# Nanobody mutations against an ArsR/SmtB family regulator

The target was a metalloregulator ArsR/SmtB family transcription factor from Actinomycetes.

Target sequence: MTTDNVTTVLAEFARVAKAMANPVRLHLLDLLSQAERNVEDLATAAGVPIGNTSAQLKVLRDAGLVCSRRDGTRIYYRLAGDDVASLYASLRQVTRRRSPEQESPRVVPLRAAASDATITREELLRRRGDGRTLLIDVRPAVEYVAAHIPGAVSIPVEDLRTRVEELPVGAEIVVYCRSSHCLLAREALWLLKSHGRCGRRLEEGMLEWRLQRLPLASGRPKPRRQLPVTPVREREHTAVRGA

Starting nanobody, numbered sequentially along the chain: DVQLVESGGGLVQAGGSLRLSCAASGFTFSSNAMYWGRQAPGKGREWVSGIDADGDETAYASSVKGRFTISRDNAKNTLYLQMNNLKPEDTALYYCVKDKRQSDNLYIPLEGDLYWGQGTQVTVSS

Predicted starting complex, target first:
């Protein structure tokens, strides 16, 4: 093995790393970790003009980080694979461990920081069978449709303020969003608290859920879905309760 | 009594397809979420797929997503699993599963009070 071979390999790694070294491109990877999207939707979600969005997507595609497909007149993008999602998740974790800026008032609104209560994935899985836990996906609806935690109710954070009254009084509320430390879930907790409700956020989001290879659901939220309060059990025997 | 009777298993080469069926009786099928589970030789039971009572929400284990499709026909009280691009690691006894509680909503019922069918064997040769 020669020095030229080692340098050639490292140059390819550098090319991929450079493709990620941009806030707009990282934002696009974050969005694409949640759902396949066309360029117009990505531009709107990222708050960036369509031309710039398209240029940034080309950089990511040329580095092999995203794939595209044509559907009629529209081009849809997705992450090239779960390995890209894993790389992005690792970057998030490394950065948060080593950057106090990620917890500063410029990044985390004070109200969201003050209302942060969490639940682990393991505890959530233990509780889902008890019929008293309400799991709320606070991501935009298009991300819910693409993939969500089985049985989660879709209430995007922008709708939560007007929909808090629909939540069953006795339910334990758990919210989740895109990833660990996602601001949407922390804001949702603040909204719940400001309306007299208590809740916790899942420590992780859909990014980590997918990477742990846990089951995924998809599809539209049910209109007028009855929220569970106490599941109806099949009769265990003929005895009359409470007599 | 709740009865869950699976069929459609068999021997198939890698890359092949099979369609499993589960005939359900003894409960209101259309009011209950339904699941497929499997057990490979020497391993524990694994959650494979689920579908809510009206068929609007489906869920899959990551190992089968994109290859398997769960569906139901509430008029026939029948649950289905279409399995495409089968792999040797899909070899298992496949079970139709129902929560003992009446529940129209999905969750991940690997533990708890469940009805399991007798199973249908799927064997995928390389």
């Amino acid at each position: 093995m020669t020095t030229d071979n080692v340098t050639t390999v490292l140059a390819e790694f550098a090319r991929v790393a450079k493709a990620m070294a941009n806030p707009v491109r990282l934002h696009l990877l974050d969005l694409l970790s949640q759902a396949e999207r066309n360029v117009e939707d990505l531009a709107t979600a990222a708050g960036v003009p369509i031309g710039n969005t398209s240029a940034q997507l080309k950089v990511l595609r040329d580095a092999g980080l995203v794939c595209s497909r044509r559907d009629g007149t529209r081009i849809y993008y997705r992450l090239a694979g779960d390995d890209v999602a894993s790389l992005y998740a690792s970057l998030r974790q490394v950065t948060r461990r080593r950057s106090p800026e990620q917890e500063s008032p410029r990044v985390v609104p004070l109200r969201a920081a003050a209302s942060d209560a969490t639940i682990t994935r393991e505890e959530l899985l233990r509780r889902r069978g008890d019929g008293r836990t309400l799991l709320i996906d606070v991501r935009p609806a298009v991300e819910y449709v693409a993939a969500h935690i089985p049985g989660a109710v879709s209430i995007p954070v922008e709708d939560l303020r007007t929909r808090v009254e629909e939540l069953p009084v006795g339910a334990e509320i758990v919210v989740y969003c895109r990833s660990s430390h996602c601001l949407l879930a922390r804001e949702a907790l603040w909204l719940l608290k400001s309306h007299g409700r208590c809740g916790r956020r899942l420590e992780e989001g859909m990014l980590e859920w997918r990477l742990q290879r846990l089951p995924l659901a998809s599809g539209r939220p049910k209109p007028r879905r009855q929220l569970p309060v106490t599941p109806v059990r099949e009769r265990e025997h003929t005895a009359v309760r409470g007599a | 009594d709740v009865q869950l009777v699976e069929s459609g298993g068999g021997l198939v080469q890698a890359g092949g397809s099979l369609r499993l069926s589960c005939a359900a009786s003894g409960f209101t099928f259309s009011s209950n979420a339904m699941y497929w589970g499997r057990q490979a030789p020497g391993k524990g039971r694994e959650w494979v797929s689920g579908i809510d009572a009206d068929g609007d929400e489906t869920a899959y284990a990551s190992s089968v997503k994109g290859r398997f499709t769960i569906s139901r026909d509430n008029a026939k009280n029948t649950l289905y699993l279409q399995m495409n691009n089968l792999k040797p690691e899909d070899t298992a006894l496949y079970y139709c599963v129902k929560d003992k509680r009446q529940s129209d909503n999905l969750y991940i019922p690997l533990e708890g009070d469940l009805y399991w069918g007798q199973g249908t064997q799927v064997t995928v040769s390389s």

All structures and changes in binding described here are computed predictions, and none has been tested by experiment.

## R101S+D104Y

With R101S+D104Y in the nanobody's CDR3, predicted affinity fell sharply. R101 had hydrogen-bonded to the backbone of target G129 and rested against target P231, while D104 had no stable partner. The mutant could not be placed reliably, leaving each mutation's role unclear.

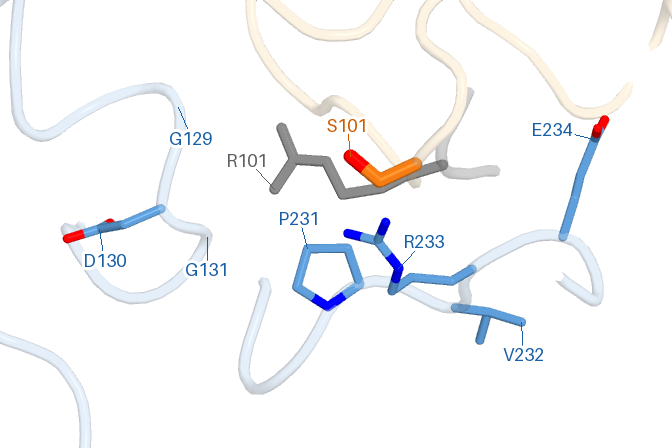
R101S overlaid on the earlier pose near target G129 and P231, with the old side chain gray, the new one orange and target residues blue. Here and below, any dashes link polar atoms that lie close in one sampled model; a bond that most other predictions lack is treated as absent in the text.

## L106Y+Y115F

The CDR3 pair L106Y+Y115F also lowered predicted affinity steeply. L106 had only grazed target R128, P150 and G151, and Y115 made no lasting contact. No trustworthy pose emerged to explain the loss.

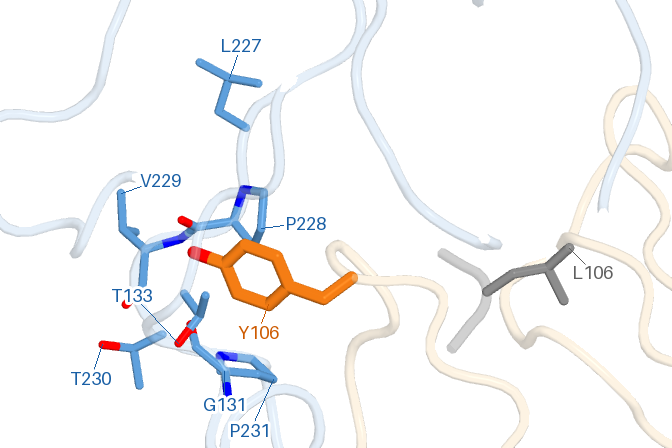
L106Y overlaid on the earlier pose near target L227, P228 and V229.

## I108F

I108F raised predicted affinity and became the running best. The CDR3 isoleucine had sat against target P150, W209 and P215. Phenylalanine kept these contacts and reached target L125 and L214, while neighboring binder P109 also met L125. The larger, flat ring probably filled this hydrophobic patch more completely.

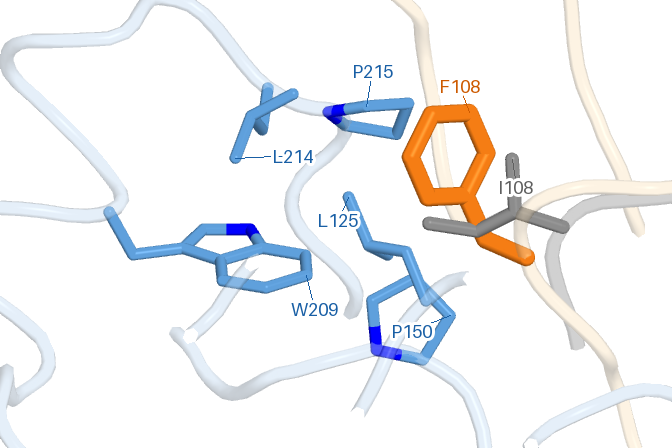
I108F with target L125, P150, W209, L214 and P215.

## R101S+Q102Y

When R101S+Q102Y was added to the I108F design, predicted affinity dropped far below the running best. Serine lost the arginine's hydrogen bond to target G129 and its packing against P231 and V232. Tyrosine merely brushed target V232, much as glutamine had, and apparently offered little in return.

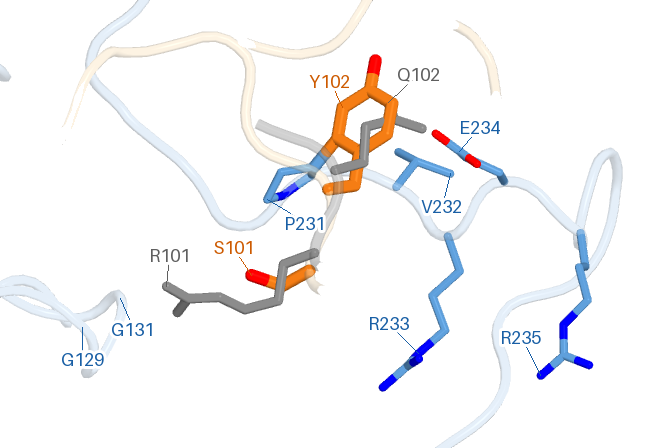
R101S+Q102Y near target G129, P231 and V232.

## F108I+D113S

F108I+D113S brought a large fall in predicted affinity. The mutant had no reliable pose. Giving up the ring that contacted target L125 and L214 probably contributed, although an effect from CDR3 residue D113, which had no steady partner, could not be excluded.

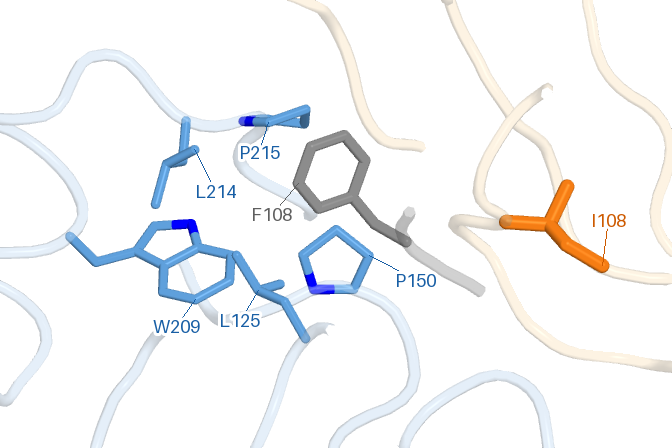
F108I overlaid on the earlier pose among target L125, P150, W209, L214 and P215.

## R101G

On its own, R101G reduced predicted affinity. Glycine gave up the contacts with target G129, P231 and V232 and only skimmed R233. The nanobody shifted, forming a salt bridge from D99 to target R233 and hydrogen bonds from L106 and D113 to the backbone of target G151 and E236, respectively. These evidently did not replace the arginine, which may have helped position CDR3.

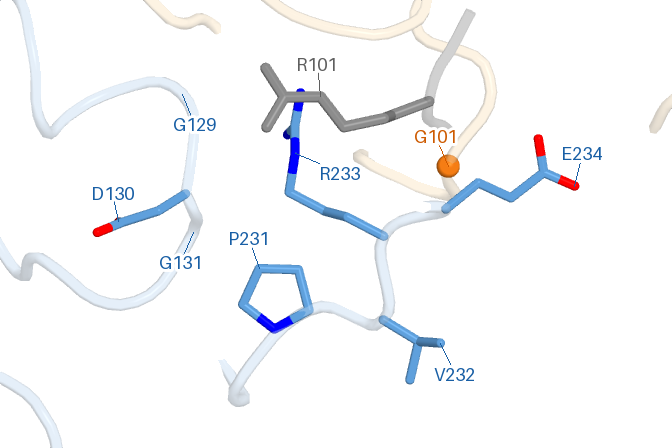
R101G near target G129, P231, V232 and R233.

## D52S

The CDR2 mutation D52S made predicted affinity fall. Aspartate had formed a salt bridge with target K222, which the neutral serine hardly reached. Binder P109 gained contact with target R128, but the loss suggested that negative charge at position 52 suited this basic part of the target.

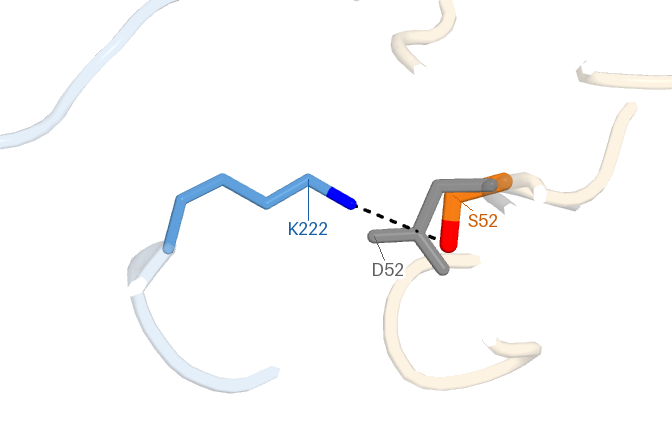
D52S beside target K222.

## F108I+L110E

For F108I+L110E, predicted affinity fell heavily. In a shifted pose, isoleucine retained only target P150 and P215, and binder P109 left target L125. E110, replacing a CDR3 leucine with no stable contact, approached target R126 and R128 without forming a salt bridge. L106 gained a backbone hydrogen bond to target G151, but the thinner hydrophobic packing probably outweighed it.

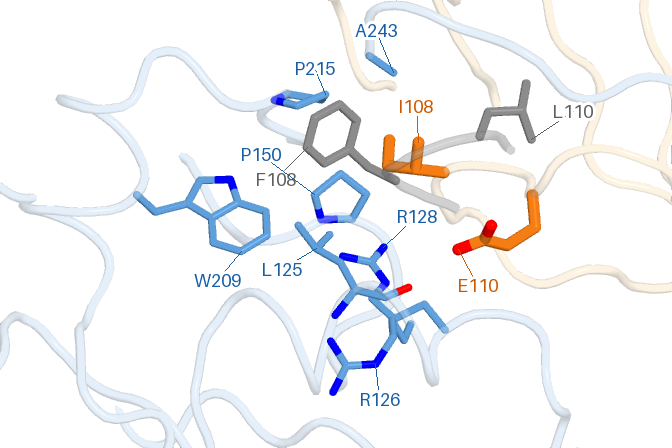
F108I+L110E with target L125, R126, R128, P150, W209 and P215.

## T58I+L106V

With T58I+L106V, predicted affinity rose, and both mutations joined I108F in the running best. In CDR2, I58 kept threonine's backbone hydrogen bond to S218 on a target strand. In CDR3, V106 formed a backbone hydrogen bond with target G151, which leucine had only grazed. Binder E57 also gained a hydrogen bond to target Y144. Beta-branched residues favor extended backbones and may have steadied these pairings, though neither mutation was tested alone.

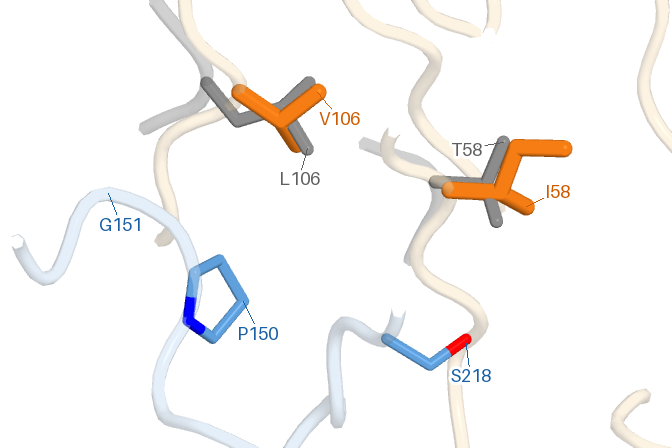
T58I+L106V with target P150, G151 and S218.

## R101E

The charge reversal R101E sent predicted affinity sharply down. In the running best, arginine had hydrogen-bonded to target G129 and lain along P228, V229 and T230. Glutamate found no stable partner, and the pose moved, separating binder E57, Q102 and S103 from target Y144, V229 and P228, respectively. The effect thus seemed to extend well beyond one side chain.

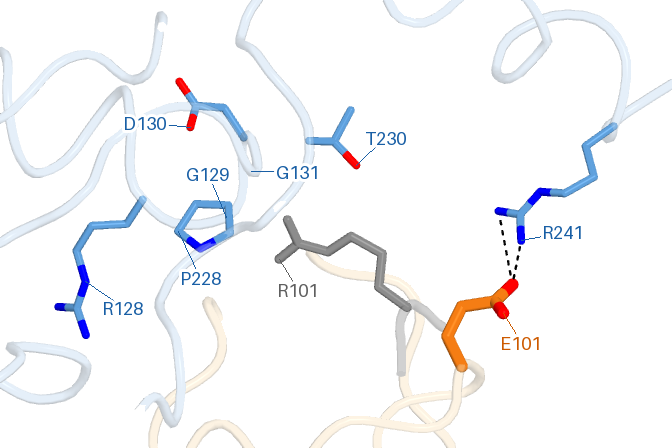
R101E near target G129, D130, P228 and T230.

## N105G+Y107E

N105G+Y107E increased predicted affinity, and this CDR3 pair was carried into the running best. Y107 had leaned against target R128 and P228, whereas E107 formed a salt bridge with R128. G105 gave up asparagine's hydrogen bond to target G151 and most of its contact with R225.

CDR2 rearranged as well. D52 and D54 traded salt bridges with target K222 for ones with R225, and E57 left target Y144 and gained contact with P221. Better charge pairing plausibly explained the gain, perhaps with glycine making room for R225, but the two mutations were not separated.

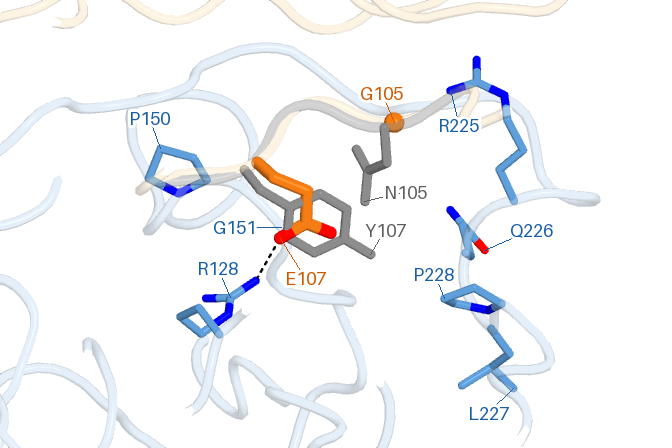
N105G+Y107E with target R128, G151, R225 and P228.

## D52S+P109W

After D52S+P109W, predicted affinity declined. Serine lost the salt bridge that D52 now made with target R225. Tryptophan kept proline's contacts with target L125 and R128 and added W209, but the pose shifted. Binder D54 switched its salt bridge from R225 to K222, while E57 paired with R225. Since D52S had already cost predicted affinity alone, the tryptophan's own effect remained uncertain.

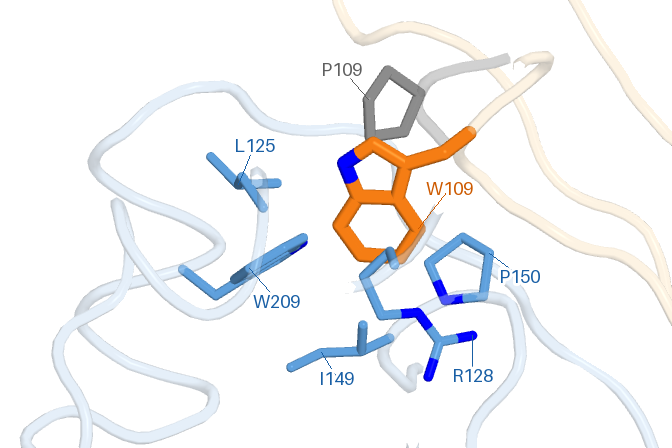
P109W with target L125, R128, P150 and W209.

## D56E+D104W

D56E+D104W caused a steep fall in predicted affinity. In the running best, CDR2 residue D56 paired with target K222, and D104 held target R225 through a salt bridge, a backbone hydrogen bond and packing. Glutamate preserved its position's charge while tryptophan did not, making D104W the likelier cause, but no dependable pose was available to confirm this.

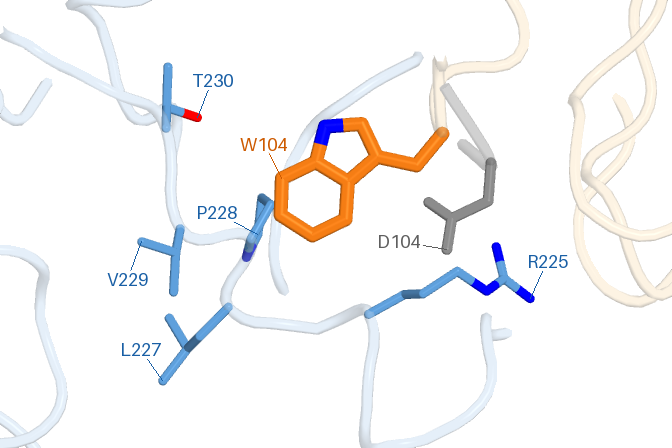
D104W overlaid on the earlier pose near target R225, L227 and P228.

## R101N+E111D

Although R101N+E111D looked modest, predicted affinity fell greatly. Neither R101 in the running best nor its replacement had a steady target contact. The shorter D111 lost the CDR3 glutamate's contact with target G129. As the pose shifted, binder D54 let go of target K222 and R225, and E57 of P221. The local contacts alone did not explain so large a change.

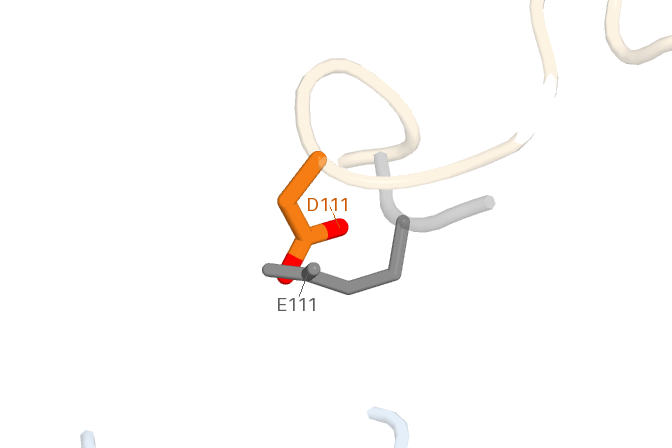
E111D with the old binder laid onto the new pose and no target residue close enough to be drawn.

## A53Q+R101A

The mutant A53Q+R101A showed a drop in predicted affinity. In CDR2, alanine had scarcely reached target R225, and glutamine settled against K222. Position 101 again lacked a stable partner. However, the nanobody moved, breaking the salt bridges from D54 and D104 to target R225 and the contact between F108 and target W209. Either mutation could have caused this, though it fitted an indirect role for R101 in shaping CDR3.

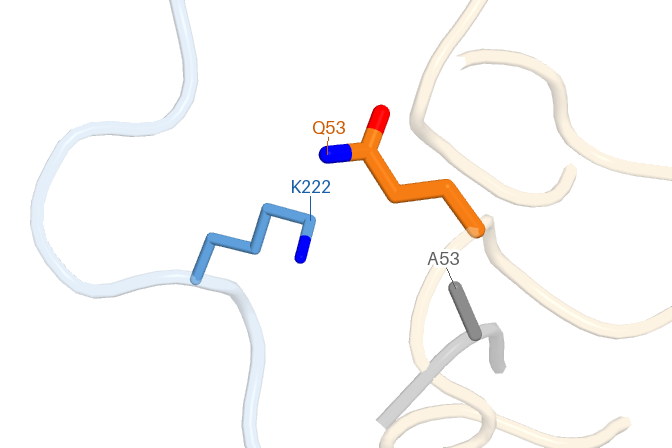
A53Q beside target K222.

## D104I+P109L

D104I+P109L cut predicted affinity severely. Isoleucine lost the aspartate's hold on target R225 and only brushed Q226, while leucine lost proline's contacts with target L125 and R128. In the altered pose, binder D54 turned from R225 to K222. Removing both a charged anchor and a rigid proline may have loosened CDR3.

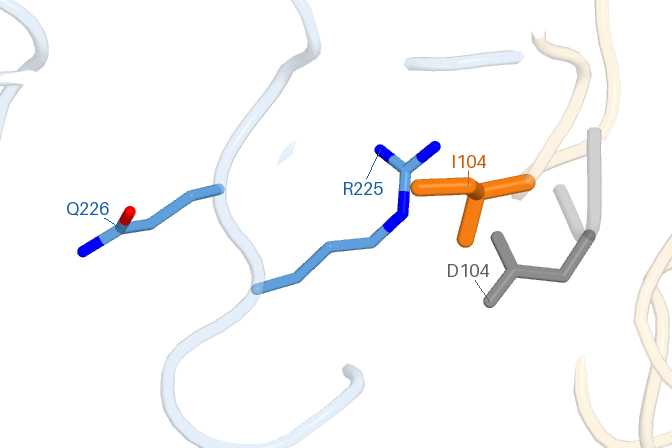
D104I near target R225 and Q226.

## E57Q+V106S

With E57Q+V106S, predicted affinity again fell by a wide margin. Q57 kept the hydrogen bond to target H148 and added others to Y144 and the R220 backbone, but lost the packing against H148, A217 and P221. S106 lost valine's backbone bond to target G151. Binder D52 and D54 formed salt bridges with target K222, while D54 lost R225 and D56 lost K222. The new hydrogen bonds apparently could not offset these disruptions.

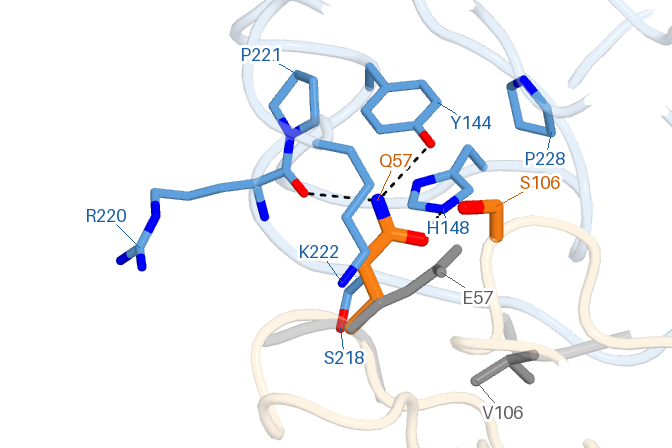
E57Q+V106S with target Y144, H148, R220, P221 and K222.

## The final design

The best design overall carried T58I+N105G+L106V+Y107E+I108F. Its predicted affinity was far above that of the starting nanobody, and its interface was modeled with confidence.

Final sequence: DVQLVESGGGLVQAGGSLRLSCAASGFTFSSNAMYWGRQAPGKGREWVSGIDADGDEIAYASSVKGRFTISRDNAKNTLYLQMNNLKPEDTALYYCVKDKRQSDGVEFPLEGDLYWGQGTQVTVSS

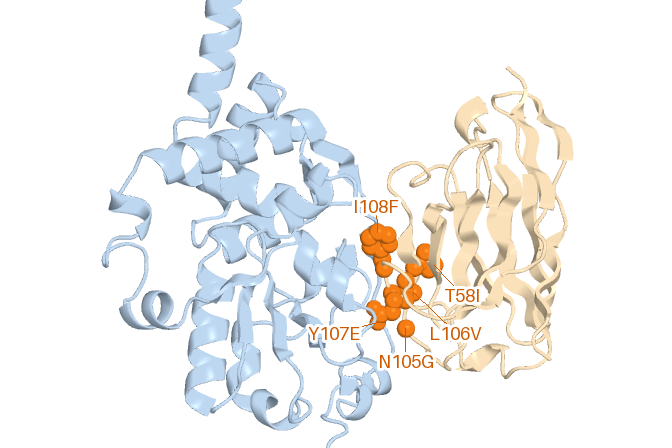
The final complex, with the target pale blue, the nanobody pale orange and the side chains that differ from the start as orange spheres.

## What this target wants from a binder

The predictions favored an aromatic ring at binder position 108, against target L125, P150, W209 and P215. Binder P109 and framework W47 flanked this patch, contacting L125 and P215, respectively.

They also favored acidic side chains facing the target's basic residues: D52, D54 and D104 toward R225, D54 also toward R224, D56 toward K222, and E107, introduced together with G105, toward R128.

Backbone hydrogen bonds joined binder I58, Y60 and V106 to target S218, L216 and G151, with beta-branched hydrophobic residues favored as a pair at 58 and 106. Binder E57 and S62 added hydrogen bonds to target H148 and the R213 backbone.

The predictions argued against returning to isoleucine at 108 or removing the charge at 52, and, from paired mutations only, against replacing D104 or P109. Every mutant that replaced R101 lost predicted affinity, even when the arginine had no steady contact, so a residue without a visible partner should not be assumed free to change.